Antibody replacements against a RelE/StbE family toxin

The target is a type II toxin-antitoxin system mRNA interferase toxin of the RelE/StbE family, from Epsilonproteobacteria.

Target sequence: MLDIAIHKTFTKDVKKAKLNPTNSAKLFMYISLLLNGEELPSQSKDHDLTGTYQDTREFHISGDLLVVYRIEENTLELLRLGTHSQLFK

Starting antibody Fv, numbered sequentially along each chain: VH: QVQLVQSGAEVKKPGASVKVSCKGSGYTFTDYRIHWVRQAPGQRLEWIGEIRVVSGRTKYNQKFKGRVTLTVDISASTAYMELSSLRSEDTAVYYCARSEDENFVIPQLDIWGQGTLVTVSS VL: DVVMTQSPLSLPVTPGEPASISCRSSQSLVDEHGVTFLNWYLQKPGQSPQLLIYGASKRASGVPDRFSGSGSGTDFTLKISRVEAEDVGVYYCMQMLQLPLTFGQGTKVEIK

Here is the predicted structure of the unmutated complex.
Amino acid sequence: MLDIAIHKTFTKDVKKAKLNPTNSAKLFMYISLLLNGEELPSQSKDHDLTGTYQDTREFHISGDLLVVYRIEENTLELLRLGTHSQLFK
Amino acid sequence: QVQLVQSGAEVKKPGASVKVSCKGSGYTFTDYRIHWVRQAPGQRLEWIGEIRVVSGRTKYNQKFKGRVTLTVDISASTAYMELSSLRSEDTAVYYCARSEDENFVIPQLDIWGQGTLVTVSS
Amino acid sequence: DVVMTQSPLSLPVTPGEPASISCRSSQSLVDEHGVTFLNWYLQKPGQSPQLLIYGASKRASGVPDRFSGSGSGTDFTLKISRVEAEDVGVYYCMQMLQLPLTFGQGTKVEIK
């Protein structure tokens, strides 16, 4: 099972998002799958980011609500959570 | 003040190696990646590679793969570029530059070192 | 590799007059999130490059507002509303969407 590192930006993003119970459950489930080295369900649209983001991946909790993460040296790093406009302005 | 300070000019013979240093100050070194870029006389800028400081992971321009090695010494806040098997066409000014190691920041090389002239001549 | 093409390569200007530099990429510089990976740099004589514009249109910290960037997809423009003597040097566009990072040929701006 991977180690986990939660960035301060991710913590702030989660507080701001005020996730409902359904989205919170998906977030915990997807993080658990990643920690165990398992693939996410197809509906998450888990994929590599392009450009200088090449080291990172994103998945969707719901339509426009996404998580940016990185796996490096046996560690899952949680970087950001939010909508496209909140994260990539 | 945020800056990158590079080691001094070098004169090398063909076949030798050169190692250029790049010391960061005034910021948290591990929050950034260090890129290396060169400029031969009269030529456009050419990207050599990058190193993610916190992990040491590198990516190289395929043109230089096999001859270039990027490293960091976190305790000294210093990045290094070593270029081996030097040829006359490697004569250039070599720059280090940083980019933020954060995914919500639009990518940019915001701070550059002063440059290091490497001259390769017989 | 993404090819970056600038025009003009040489731009003599009169102080106080506007200047415009074009940059074209061989493929779109916009990612899936609508972020544009186009930067502009000025290399003054004898100095290292300095960042002017990132994200095609955003001014870097400390850059005067006479500098502006625009464009989308593959066609980009850097404008200087009133050229000052300190603006002389070589201007480069650069893309950061794909590795290797690639630069334009440069546009030399000089006082005529």

All structures and binding outcomes here are computed predictions, and none comes from an experiment.

Mutant 1. Light L97F enlarges a CDR-L3 residue whose backbone hydrogen-bonds to that of target G51. The mutant ranks about level with the parent, meaning the best design so far, and is set aside. Phenylalanine keeps the bond and adds contact with target T50. A bond between backbones needs no particular side chain, which may explain the tolerance.

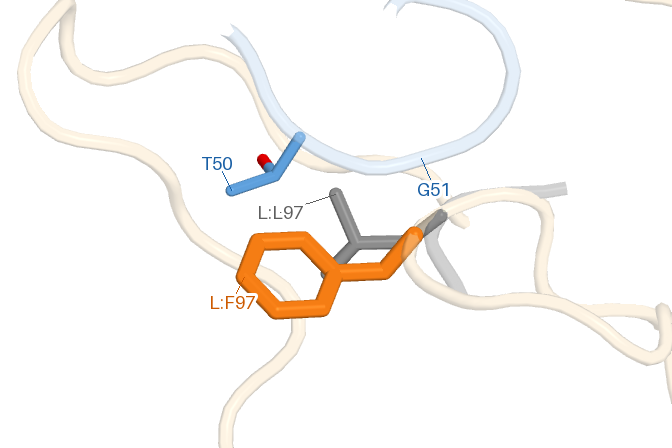
Light L97F beside target T50 and G51, with the old side chain gray, the new one orange and target residues blue. Here and below, any dashes link polar atoms that lie close in one sampled model; only those that persist from model to model count as bonds in the text.

Mutant 2. Heavy R52Y is paired with light F37Y. The arginine forms salt bridges with target E72 and E77 and lies against target R70, while the phenylalanine touches target Y53. The pair ranks lower and is dropped. Neither tyrosine can be placed reliably. Losing the salt bridges is a plausible cause, but either replacement could be responsible.

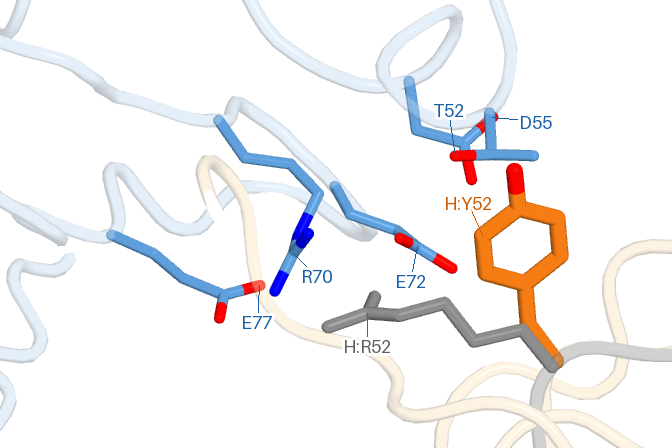
Heavy R52Y laid onto the parent's pose, near target R70, E72 and E77.

Mutant 3. Heavy N103Q comes with light H33T. The asparagine touches target T56 and hydrogen-bonds to target R70; the histidine bonds to target E58 and H84 and rests against target H84 and F88. The result is a predicted loss, so the parent stays. The new contacts are uncertain. Glutamine may be too long for the original bond, or threonine too short to stand in for the ring.

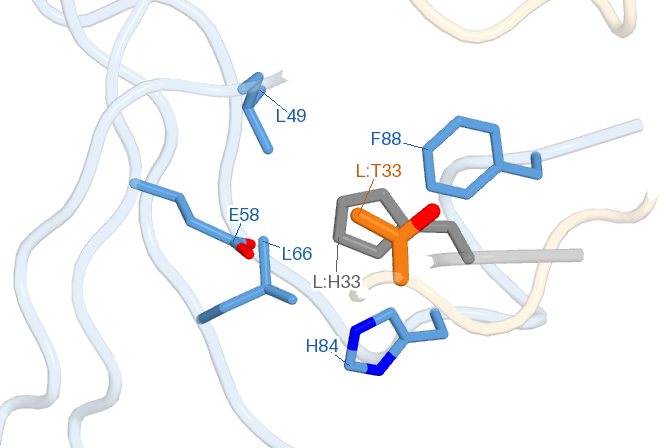
Light H33T with target E58, H84 and F88.

Mutant 4. Heavy R52K changes only the arginine that bridges target E72 and E77. This mutant is a poorer predicted binder and is not kept. Its pose is unresolved, but lysine retains the positive charge, so charge alone seems insufficient. Arginine's broad guanidinium group may be better able to reach both carboxylates.

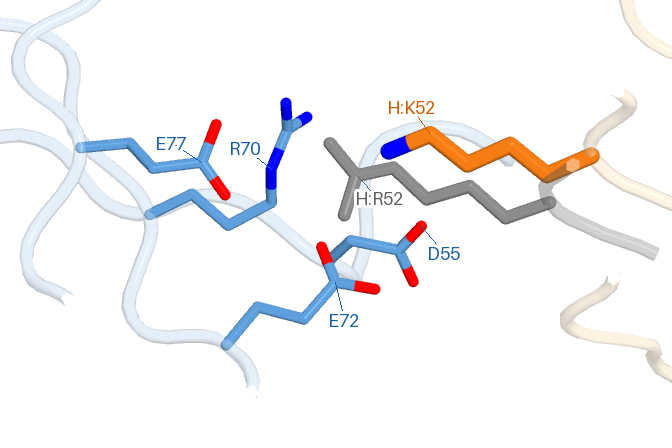
Heavy R52K with target D55, R70, E72 and E77.

Mutant 5. Heavy R33L and heavy R52L remove two positive charges near target R70, the second also being the partner of target E72 and E77. Together they rank worse, and both arginines stay. No dependable geometry emerges. Any relief from repulsion may be outweighed by leaving the target's glutamates beside a side chain that cannot pair with them.

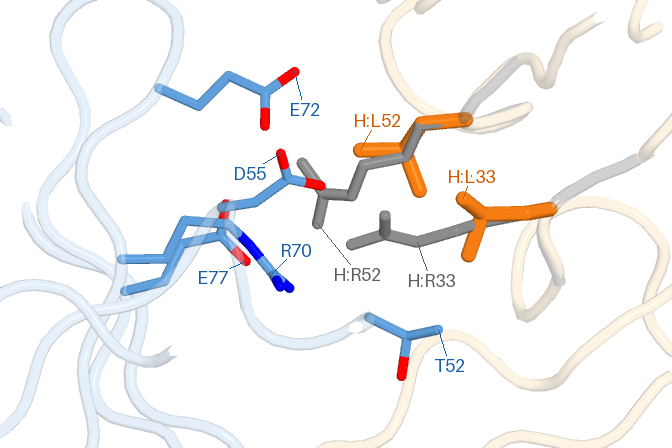
Heavy R33L and R52L laid onto the parent's pose, near target R70, E72 and E77.

Mutant 6. Heavy R52N shortens the partner of target E72 and E77, while heavy N103F replaces the amide that meets target T56 and R70. The combination is predicted to destabilize the complex and is discarded. Where the new side chains sit is unclear. Asparagine cannot form salt bridges and a phenyl ring cannot reproduce the amide's hydrogen bond, so both could contribute.

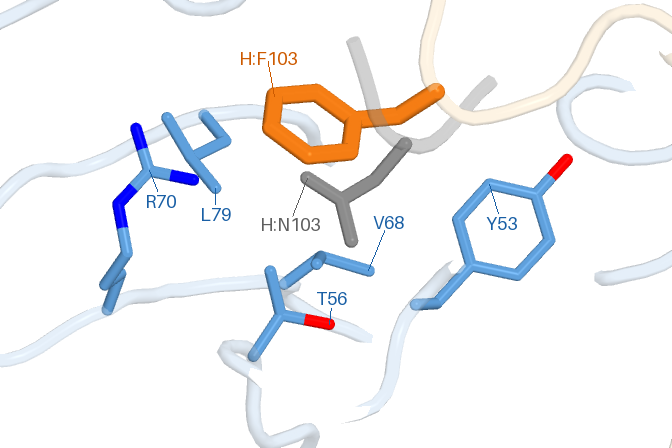
Heavy N103F with target T56, V68, R70 and L79.

Mutant 7. Light E32H replaces a CDR-L1 glutamate that touches and hydrogen-bonds to target H47, close to the like charge of target E58. It ranks lower, leaving the parent unchanged. The histidine's position is too uncertain to interpret, but the glutamate's interaction with target H47 may be worth more than the nearby repulsion costs.

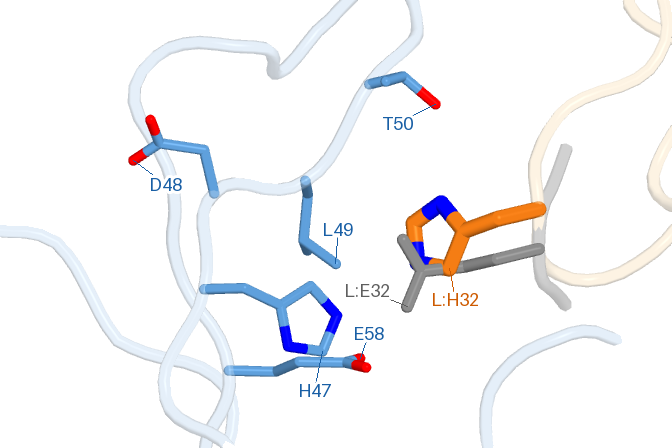
Light E32H with target H47, L49 and E58.

Mutant 8. Heavy P107S replaces a CDR-H3 proline that only grazes target T52 and Y53. The mutant ranks higher and becomes the parent. Serine makes no lasting target contact, but heavy E102 now meets target T9 and heavy V105 meets target F88. Heavy R57 gives up its packing and salt bridge with target D55 and leans on target E72. The benefit is probably indirect, as removing proline's backbone constraint may let the loop settle differently.

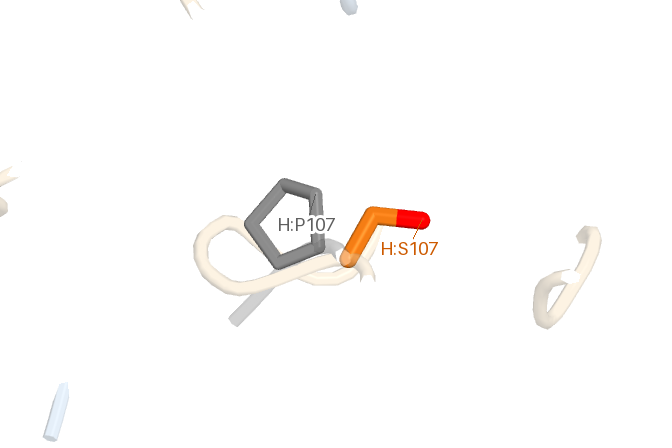
Heavy P107S, with the old binder laid onto the new pose and no target residue close enough to draw.

Mutant 9. Light L97F is combined with light L99A. In this parent, the first leucine touches target G51 and shares a backbone hydrogen bond with target T52, while the second brushes target Q54. The ranking hardly moves, and neither is kept. The backbone bond shifts to target Y53, which gains contacts with heavy E50 and K59 but loses light F37. These exchanges may roughly cancel.

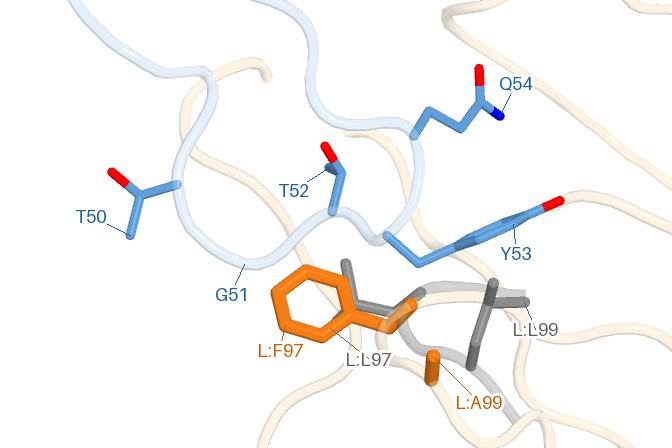
Light L97F and L99A along target T50 through Q54.

Mutant 10. Heavy I106H alters a CDR-H3 residue in marginal contact with target Y53. It brings a predicted gain and is carried forward with heavy P107S. Histidine has no steady partner on the target, but the pose shifts. Heavy F104 reaches target Q54 and F88, heavy E50 takes over from light F37 against target Y53, and heavy E102 leaves target T9. The gain may come from this reseating; the contacts do not show why histidine favors it.

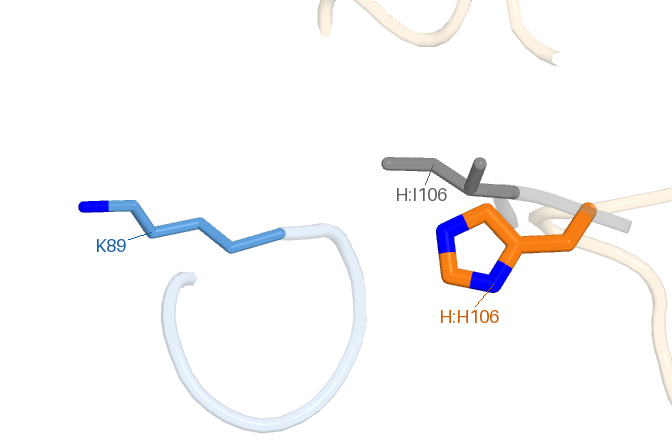
Heavy I106H with target K89.

Mutant 11. Heavy R33Y replaces a CDR-H1 arginine that now hydrogen-bonds to target Q54 while sitting near target R70. Predicted binding is essentially unchanged, and the parent stays. Tyrosine only skims target R70, and the bond from heavy S107 to target Q54 disappears, as does the contact of light H33 with target L49. Reduced repulsion may offset the lost interactions.

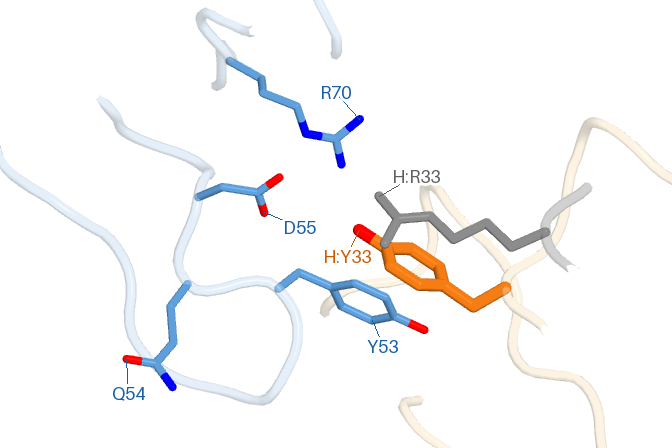
Heavy R33Y with target Y53, Q54, D55 and R70.

Mutant 12. Light E32R reverses the charge of the glutamate that bonds to target H47, touches target L49 and lies near target E58. The mutant ranks worse and is dropped. Arginine still bonds to target H47 but forms no salt bridge with target E58. Contacts around target Y53 rearrange, and heavy K59 loses its salt bridge with target D55. Since histidine also ranks lower here, the site seems to prefer glutamate's shape or charge.

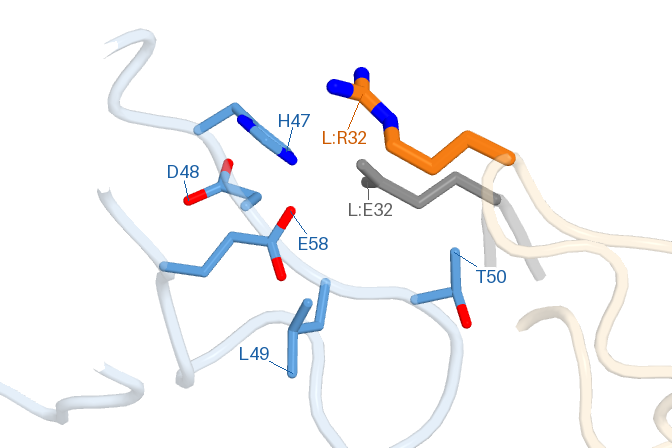
Light E32R with target H47, L49 and E58.

Mutant 13. Heavy R33Q puts a neutral amide in place of the arginine bonded to target Q54 and close to target R70. It ranks on a par with the parent and is not adopted. Glutamine hydrogen-bonds to target Y53 and Q54, while heavy S107 loses its bond to the latter. Taken with the tyrosine result, this suggests that heavy position 33 does not need a charge.

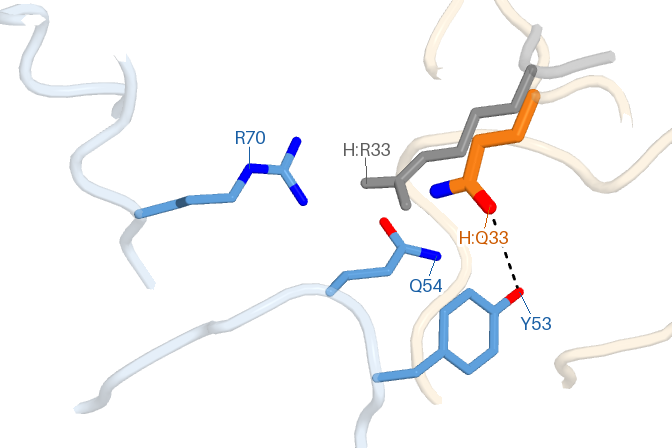
Heavy R33Q with target Y53, Q54 and R70.

Mutant 14. Heavy E100P and heavy E102M remove two acids from CDR-H3. The first has no persistent target contact, and the second touches and hydrogen-bonds to target H7. The predicted gain is large, and both pass into the parent. Methionine lies against target H7, L79 and R80, while proline finds no steady partner. Heavy N103 takes over contact with target Q54 from heavy F104, which meets target T56, and light E32 bonds to the backbone of target T50. Methionine's flexible, nonpolar chain may suit this patch, and proline may brace the loop, but their contributions cannot be separated.

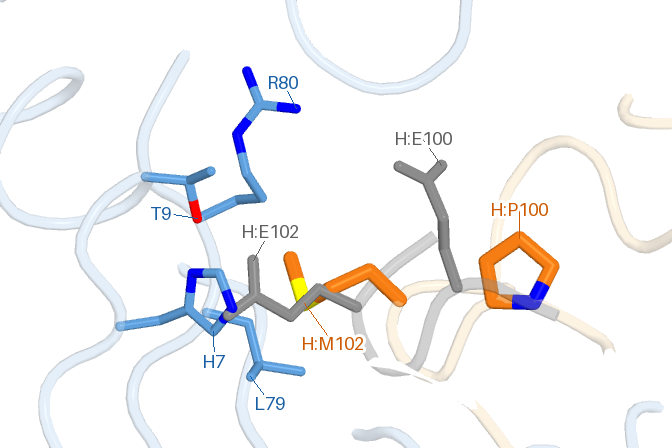
Heavy E100P and E102M with target H7, T9, L79 and R80.

Mutant 15. Light M96Y introduces an aromatic ring at a CDR-L3 position in faint contact with target Y53 and Q54. The mutant is a far poorer predicted binder and is rejected. Tyrosine itself only brushes target Y53. Heavy Q108 gains a hydrogen bond to that residue, but light L97 and E32 lose their bonds to the backbones of target Y53 and T50, respectively. The bulkier ring may nudge this target loop out of alignment.

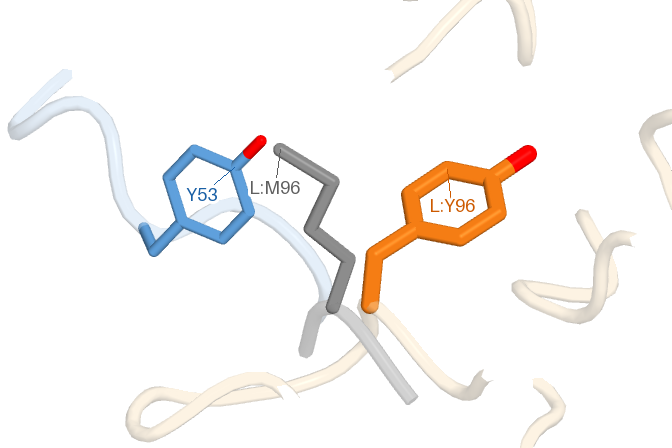
Light M96Y with target Y53.

The best design is mutant 14, which carries heavy E100P, E102M, I106H and P107S. It ranks far higher than the start, and its interface is predicted with confidence.

Final sequence: VH: QVQLVQSGAEVKKPGASVKVSCKGSGYTFTDYRIHWVRQAPGQRLEWIGEIRVVSGRTKYNQKFKGRVTLTVDISASTAYMELSSLRSEDTAVYYCARSPDMNFVHSQLDIWGQGTLVTVSS VL: DVVMTQSPLSLPVTPGEPASISCRSSQSLVDEHGVTFLNWYLQKPGQSPQLLIYGASKRASGVPDRFSGSGSGTDFTLKISRVEAEDVGVYYCMQMLQLPLTFGQGTKVEIK

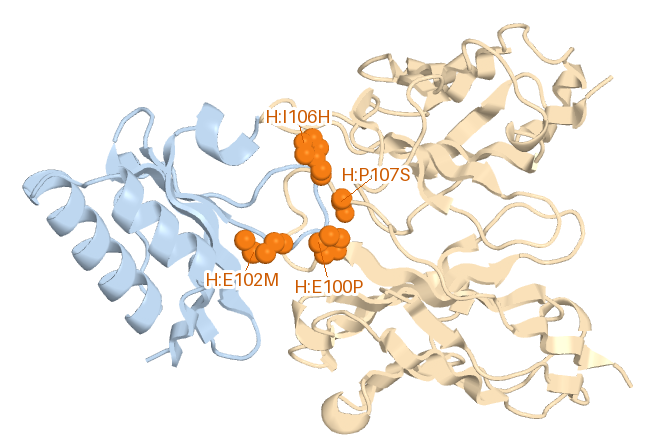
The whole final complex, with the target pale blue, the binder pale orange and side chains that differ from the start as orange spheres.

Against this target, the predictions favor arginine at heavy 52, spanning target E72 and E77, and glutamate at light 32, bonded to target H47. Heavy R57 and K59 add modelled salt bridges to target D55. Heavy N103 and light H33 supply hydrogen bonds to target R70 and E58, respectively, and seem worth keeping, although neither is replaced alone.

In CDR-H3, the favored design presents nonpolar side chains: heavy M102 against target H7, L79 and R80, heavy F104 against target T56, V68, R80 and F88, and heavy V105 against target F88. Heavy H106 and S107 appear to help through loop shape, while heavy P100 is supported only in combination with heavy M102. Heavy 33 and light 97 and 99 tolerate the replacements tried. The predictions argue against replacing heavy R52 even with lysine, putting histidine or arginine at light 32, or placing a bulky tyrosine at light 96 beside the target's Y53 loop.